The target is a DUF3168 domain-containing protein from Hyphomicrobiales.

Target sequence: MSAPSHELVGLATARLRTYAPLTALIGANRVFLRVPDEERPPYVAMGEAVTRRSDVTCRRSTTVDLTVHAYSISSNSLQDVRAIADAVATALHDYPLALPTKRLVTLEHHGERVFYDVDGITGHAVVDFAAIIETP

Starting nanobody, numbered sequentially along the chain: QVQLQESGGGLVQPGGSLRLSCAASGFIDSILAMRWYRQAPGEEREFVAFIDASSNYTNYADSVKGRFTISRDNGKNTLYLQMNSLKPEDTAVYFCVATFDRSNTSWGQGTQVTVSS

A model of the two together, with the target as the first chain:
Amino acid sequence: MSAPSHELVGLATARLRTYAPLTALIGANRVFLRVPDEERPPYVAMGEAVTRRSDVTCRRSTTVDLTVHAYSISSNSLQDVRAIADAVATALHDYPLALPTKRLVTLEHHGERVFYDVDGITGHAVVDFAAIIETP
Amino acid sequence: QVQLQESGGGLVQPGGSLRLSCAASGFIDSILAMRWYRQAPGEEREFVAFIDASSNYTNYADSVKGRFTISRDNGKNTLYLQMNSLKPEDTAVYFCVATFDRSNTSWGQGTQVTVSS
Repeated sequence: MSAPSHELVGLATARLRTYAPLTALIGANRVFLRVPDEERPPYVAMGEAVTRRSDVTCRRSTTVDLTVHAYSISSNSLQDVRAIADAVATALHDYPLALPTKRLVTLEHHGERVFYDVDGITGHAVVDFAAIIETP
Repeated sequence: QVQLQESGGGLVQPGGSLRLSCAASGFIDSILAMRWYRQAPGEEREFVAFIDASSNYTNYADSVKGRFTISRDNGKNTLYLQMNSLKPEDTAVYFCVATFDRSNTSWGQGTQVTVSS
């Protein structure tokens, strides 16, 4: 992971862990960088952070595509996992994260996919974000 | 505006410890994050440590990880840097820095740390 994506993932994780509407849905300490073995939903897992060169003007900016995964067991509907995904989106969209050595220019929610996993009972949301990050 | 005042610098032997303090005053509710930077003579400023104001998430430069600890006293708006196992390479002026938005920062005047046998 490059330095911009590392800083973004760290601060985004910290934001989600302290965002009360999310922790009310999934419980305290349920946002993971690496999901523990045998962990049962509900929880949120930080997904891939993919770095792209985005600047045609060479302004030393980086685009980072970040995914965040939400999981909840619901045999009858995807409503629980949609609520978790909405809380994740609200927590991060336009949130002014201060990064350790980089500057966050934008952080935008770009959409999500919601579906059952292959086991047919675990609701899964993939929540997409795009960030523009500058090196000062 | 926010004013920052560093203290706690001095001369210490290699392997020793120091604790730097930074008192913040003014419109401190607008602070998003705080940092320590350092600058040795003839060198560029170097990031040392970071703390997020709302979550207390911390981050460190690799060169100080495991030896330095950043912390805050939220009730008194004081930033600290505990520096253990000091090396001659840590000799620098140390600056406290506060961030208010994505692009605005305030800097303290700096405090000298000298690690010398």

All structures and effects on binding described here are computational estimates, and none has been tested experimentally.

## Round 1: D101->T

The mutation D101->T changes a residue in the nanobody's CDR3 that has no consistent contact with the target. It is predicted to be neutral, so the starting sequence remains the working design. Threonine finds no lasting partner either, and the neighboring binder residue R102 loses its contact with target V105 at no apparent cost.

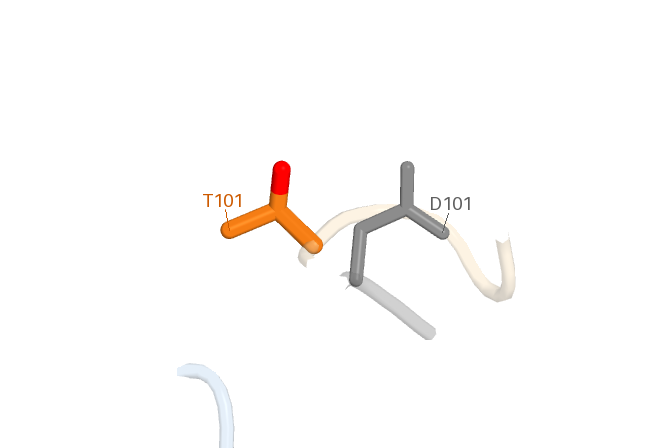
D101->T is shown with the old side chain in gray and the new one in orange, with no target residue (blue in other close-ups) near enough to draw. These views use one predicted model apiece and draw its polar contacts as dashes; the text follows the consensus of the predictions, so the two can differ.

## Round 2: S55->G

In CDR2, S55->G removes a small side chain that rests against target A14. This is expected to hurt badly, and serine stays. The variant has no reliable binding pose to inspect, but glycine may both give up the contact and make the loop too flexible.

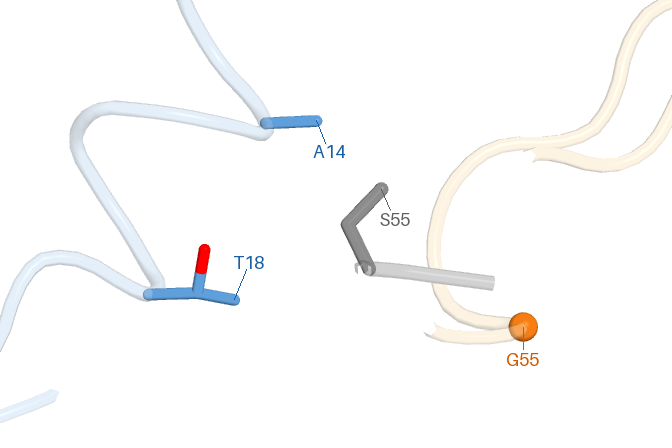
S55->G is overlaid on the earlier design's pose beside target A14 and T18.

## Round 3: L32->Q

L32->Q puts a polar amide in place of a CDR1 leucine that lies against target P96. The modelled interaction gets stronger, and this becomes the working design.

Glutamine only grazes P96, and binder R102 loses its contact with target V105, so the contacts do not explain the gain. One possibility is that a polar residue is more comfortable beside the exposed backbone of this target loop.

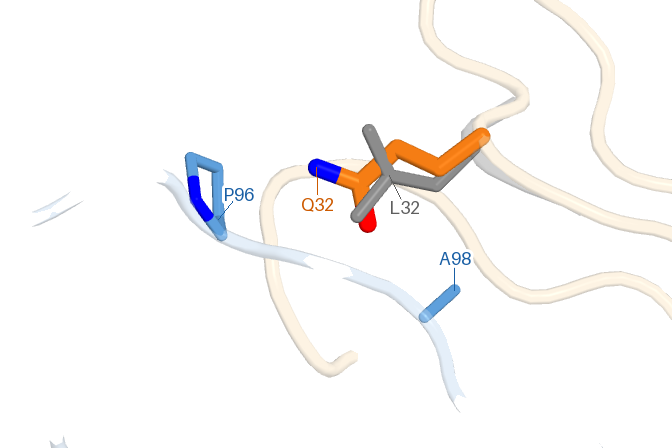
L32->Q is shown with target P96 and A98.

## Round 4: F50->I/Y57->D

F50->I/Y57->D replaces two aromatic residues in CDR2. F50 sits against target L11, A98, L99 and P100, while Y57 covers G10, L11 and A14 on a target helix. The pair is predicted to be strongly deleterious and is dropped.

No convincing complex emerges. Losing both rings probably strips away much of the nonpolar packing, and aspartate would bring a charge to a hydrophobic surface. The two effects cannot be separated here.

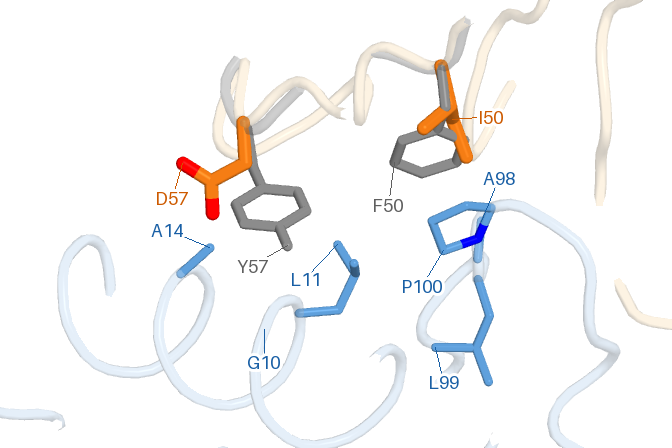
F50->I/Y57->D is placed on the earlier pose with target G10, L11, A14, A98, L99 and P100.

## Round 5: Y57->F

Y57->F keeps the ring that lies over target G10, L11 and A14 and removes only its hydroxyl. The variant underperforms in silico, so tyrosine is retained.

Phenylalanine touches the same residues, and binder R102 even picks up packing against target P96, which leaves the decline without an obvious structural cause. The hydroxyl may suit a solvent-facing edge of the interface, though no hydrogen bond from it to the target is seen.

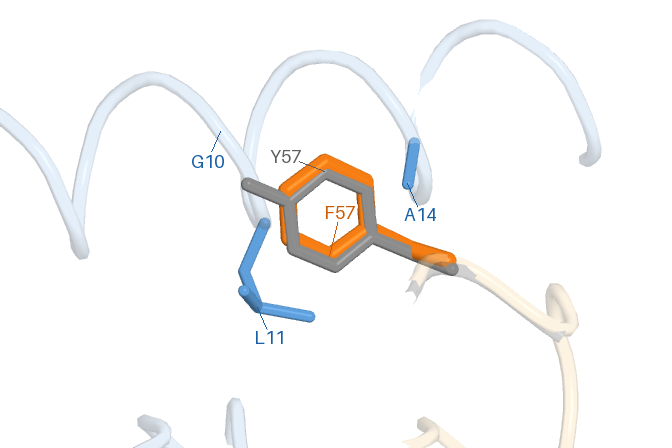
Y57->F is shown against target G10, L11 and A14.

## Round 6: S55->T/T99->Q

S55->T/T99->Q adds a methyl group to the CDR2 serine beside target A14 and lengthens a CDR3 residue that has no stable target contact. The combination is predicted to be beneficial, and both mutations join Q32 in the working design.

T55 now reaches target T18 as well as A14, while Q99 just brushes target A98. Binder Q32 also gains a hydrogen bond to the backbone of target P96. Broader coverage of the helix and the new bond are plausible reasons, but neither mutation can be credited alone.

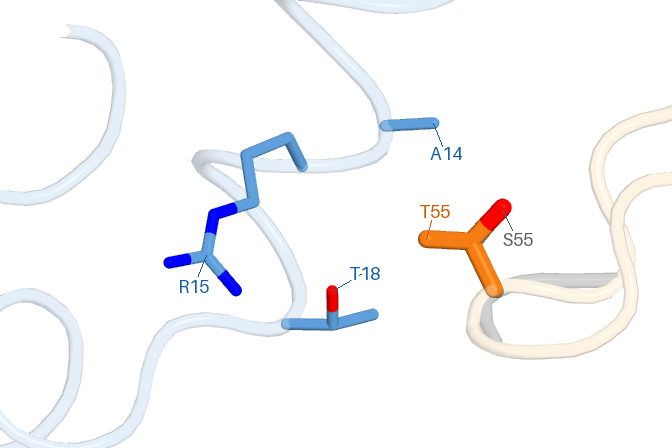
S55->T is shown with target A14, R15 and T18.

## Round 7: F50->T

F50->T puts a small polar residue where the CDR2 ring meets target L11, A98, L99 and P100. The modelled interaction gets much weaker, and F50 stays. The nanobody can no longer be placed with confidence. Phenylalanine bridges the target's helix and loop, and threonine is probably too short to fill that space.

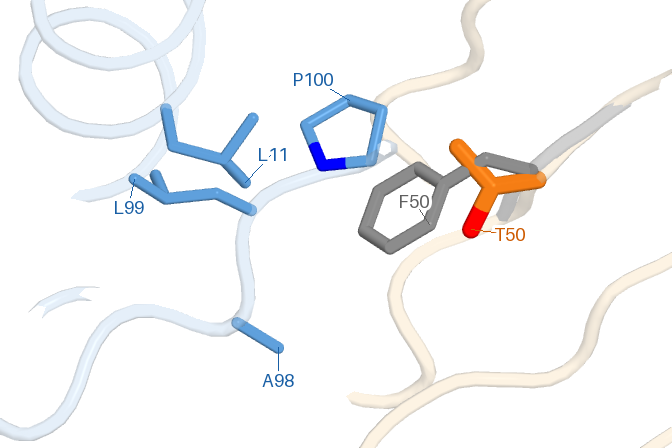
F50->T is superimposed on the earlier pose among target L11, A98, L99 and P100.

## Round 8: Q32->F/F50->D

Q32->F/F50->D changes the glutamine that bonds to the target's P96 backbone and touches A98, along with the ring lodged between target L11 and the A98 to P100 stretch. Together they are expected to hurt severely, and neither is kept.

The resulting pose is uncertain. A phenylalanine side chain cannot make glutamine's hydrogen bond, and aspartate would bury a charge among nonpolar groups. Given round 7, losing F50 could be enough, so this says little about Q32->F itself.

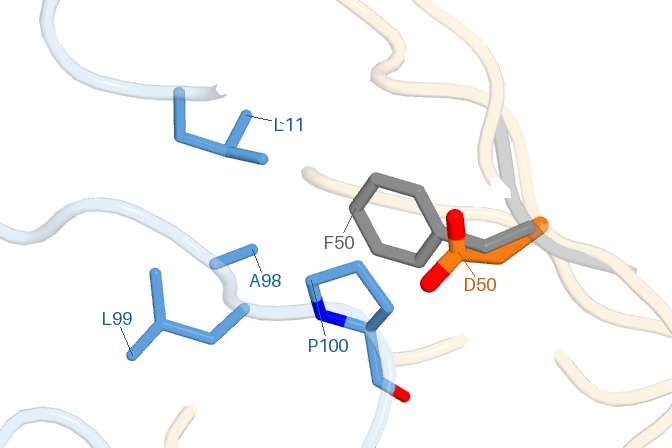
F50->D is laid over the earlier pose with target L11, A98, L99 and P100.

## Round 9: R35->F/D52->M

R35->F/D52->M makes two charged positions hydrophobic. R35 in CDR1 donates hydrogen bonds to the backbone of target L99 and P100, and D52 in CDR2 touches target L11. This variant underperforms by a wide margin in silico and is set aside.

It yields no dependable pose. Losing arginine's hold on the loop backbone is a likely cost, although the methionine may contribute too.

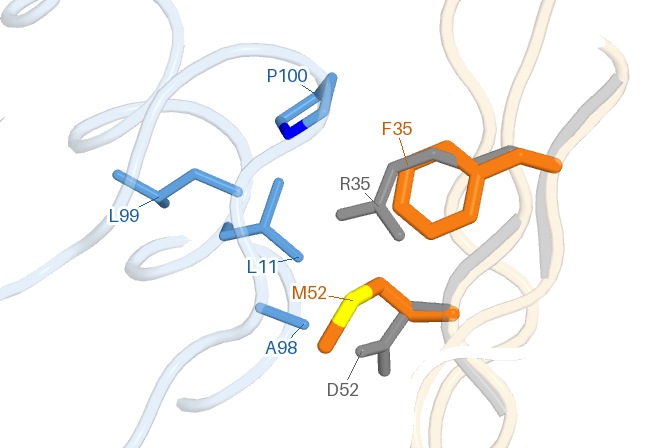
R35->F/D52->M is overlaid on the earlier pose near target L11, A98, L99 and P100.

## Round 10: F50->K

F50->K swaps the ring contacting target L11, A98, L99 and P100 for a long, flexible, positively charged chain. The change is predicted to be highly deleterious, leaving the working design as it is. No clear binding mode is found. Lysine has more reach than threonine, but it lacks a flat packing face, and its charge is probably costly to bury.

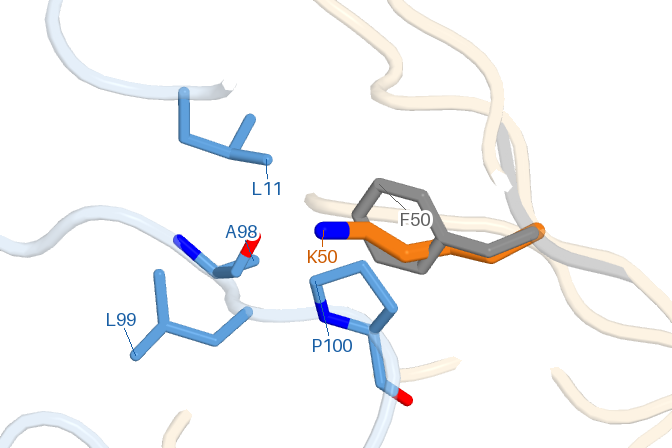
F50->K is set onto the earlier pose beside target L11, A98, L99 and P100.

## Round 11: Y57->E/Q99->W

Y57->E/Q99->W puts an acid in place of the tyrosine over target G10, L11 and A14, and a bulky ring in place of the glutamine that skims target A98. The modelled interaction weakens sharply, and both mutations are discarded.

Without a trustworthy pose, the cause is a guess. Glutamate seems a poor match for the nonpolar helix face, as aspartate did in round 4, and tryptophan could crowd the target loop.

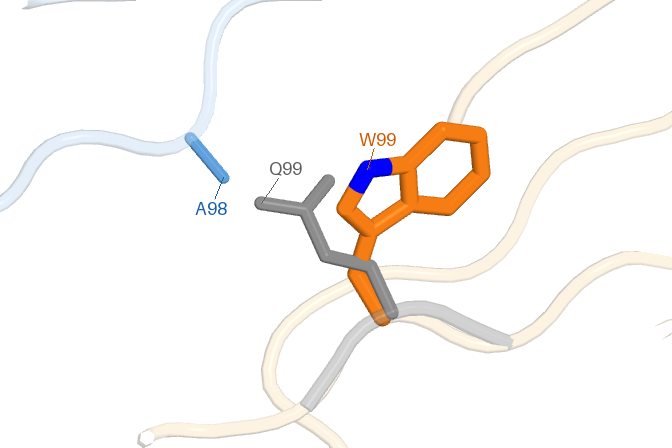
Q99->W is superimposed on the earlier pose next to target A98.

## Round 12: I28->T

I28->T places a smaller, more polar side chain at a CDR1 position with no persistent target contact. It is expected to help and is carried into the working design.

T28 does not engage the target either, so direct contacts offer no explanation. An indirect effect on the shape of CDR1, which also carries Q32 and R35, is possible.

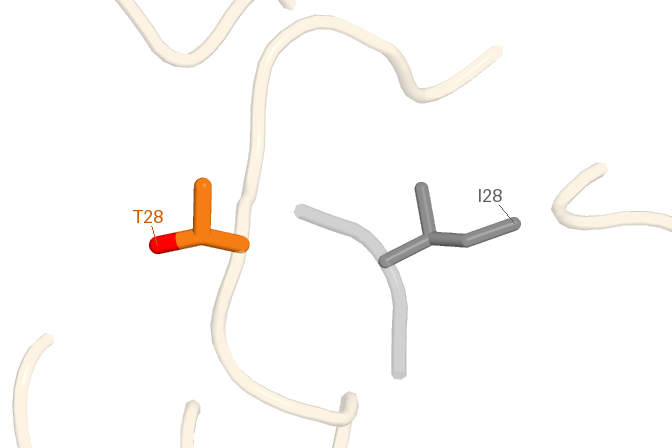
I28->T is shown with the old binder laid onto the new pose and no target residue close enough to draw.

## Round 13: F50->W

F50->W keeps an aromatic residue against target L11, A98, L99 and P100 but enlarges it. In silico, it greatly underperforms the working design and is not adopted. The complex has no well-defined pose. Aromatic character alone appears insufficient, perhaps because the indole is too large for the gap between helix and loop.

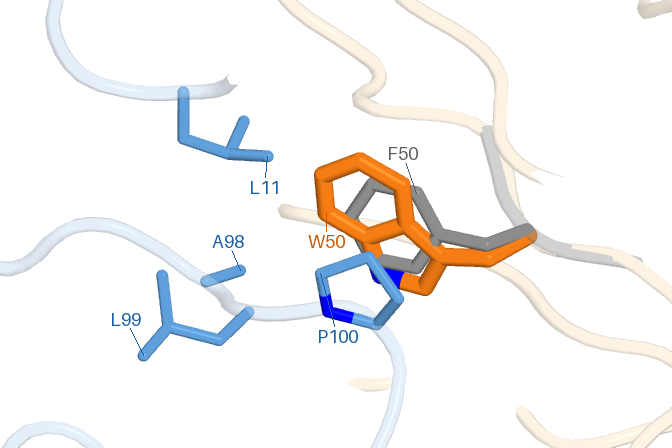
F50->W is placed on the earlier pose among target L11, A98, L99 and P100.

## Round 14: F50->R

F50->R introduces a flat, charged guanidinium group where phenylalanine meets target L11, A98, L99 and P100. It is expected to hurt a great deal, so F50 is kept. No credible pose results, and, as with lysine, a flexible charged chain probably fits this nonpolar site poorly.

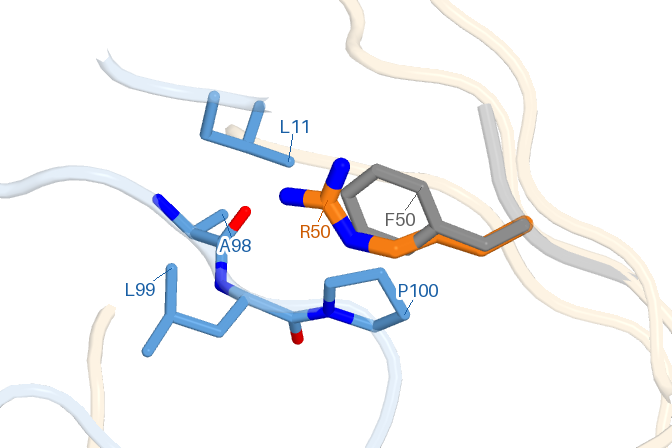
F50->R is overlaid on the earlier pose with target L11, A98, L99 and P100.

## Round 15: D52->L

D52->L replaces the CDR2 aspartate touching target L11 with a hydrophobic residue of similar shape. The modelled interaction becomes far weaker, and aspartate stays.

Pairing leucine with leucine looks reasonable, yet the variant has no reliable pose, and the L11 contact does not explain why. Aspartate may support the CDR2 turn through polar interactions within the nanobody, which would also fit the result with methionine in round 9.

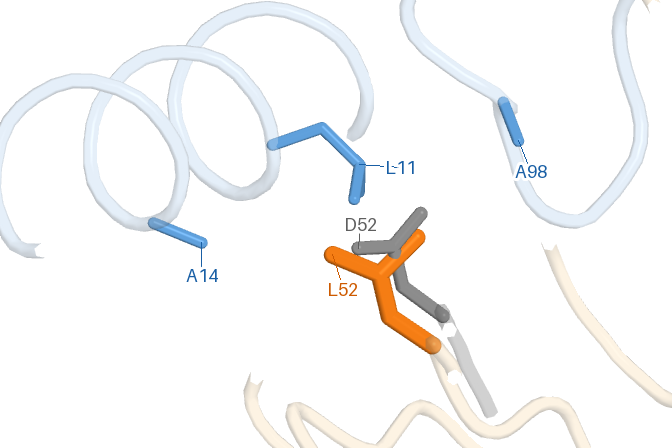
D52->L is shown with target L11, A14 and A98.

## What the predictions favor

The best design carries I28->T/L32->Q/S55->T/T99->Q. It far outperforms the starting nanobody in silico, and its interface is predicted with confidence.

Final sequence: QVQLQESGGGLVQPGGSLRLSCAASGFTDSIQAMRWYRQAPGEEREFVAFIDASTNYTNYADSVKGRFTISRDNGKNTLYLQMNSLKPEDTAVYFCVAQFDRSNTSWGQGTQVTVSS

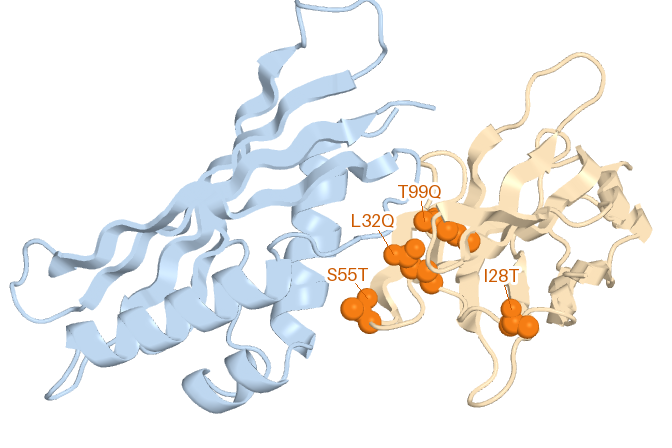
The final complex has the target in pale blue and the binder in pale orange, with side chains that differ from the start as orange spheres.

The predictions favor a binder that spans the target's helix face from G10 to T18 and its loop from P96 to T101. Binder F50 links the two, and phenylalanine is preferred over every smaller, larger or charged replacement tried. Along the helix, the favored binder residues are tyrosine at 57, including its hydroxyl, aspartate at 52 and threonine at 55, which was tested only alongside Q99.

The target loop suits a mix of hydrogen-bond donors and packing. Binder Q32 and R35 bond to its backbone, while framework F47 and CDR2 N59, neither of which was varied, rest against target P100. CDR3 seems less important, as binder R102 is no longer among the steady contacts in the final model. Away from the interface, threonine is favored over isoleucine at binder position 28.

The models argue against replacing F50, putting glycine at 55 or making 52 hydrophobic. Acids at 57 and the loss of R35 also look unfavorable, though that evidence comes only from paired mutations.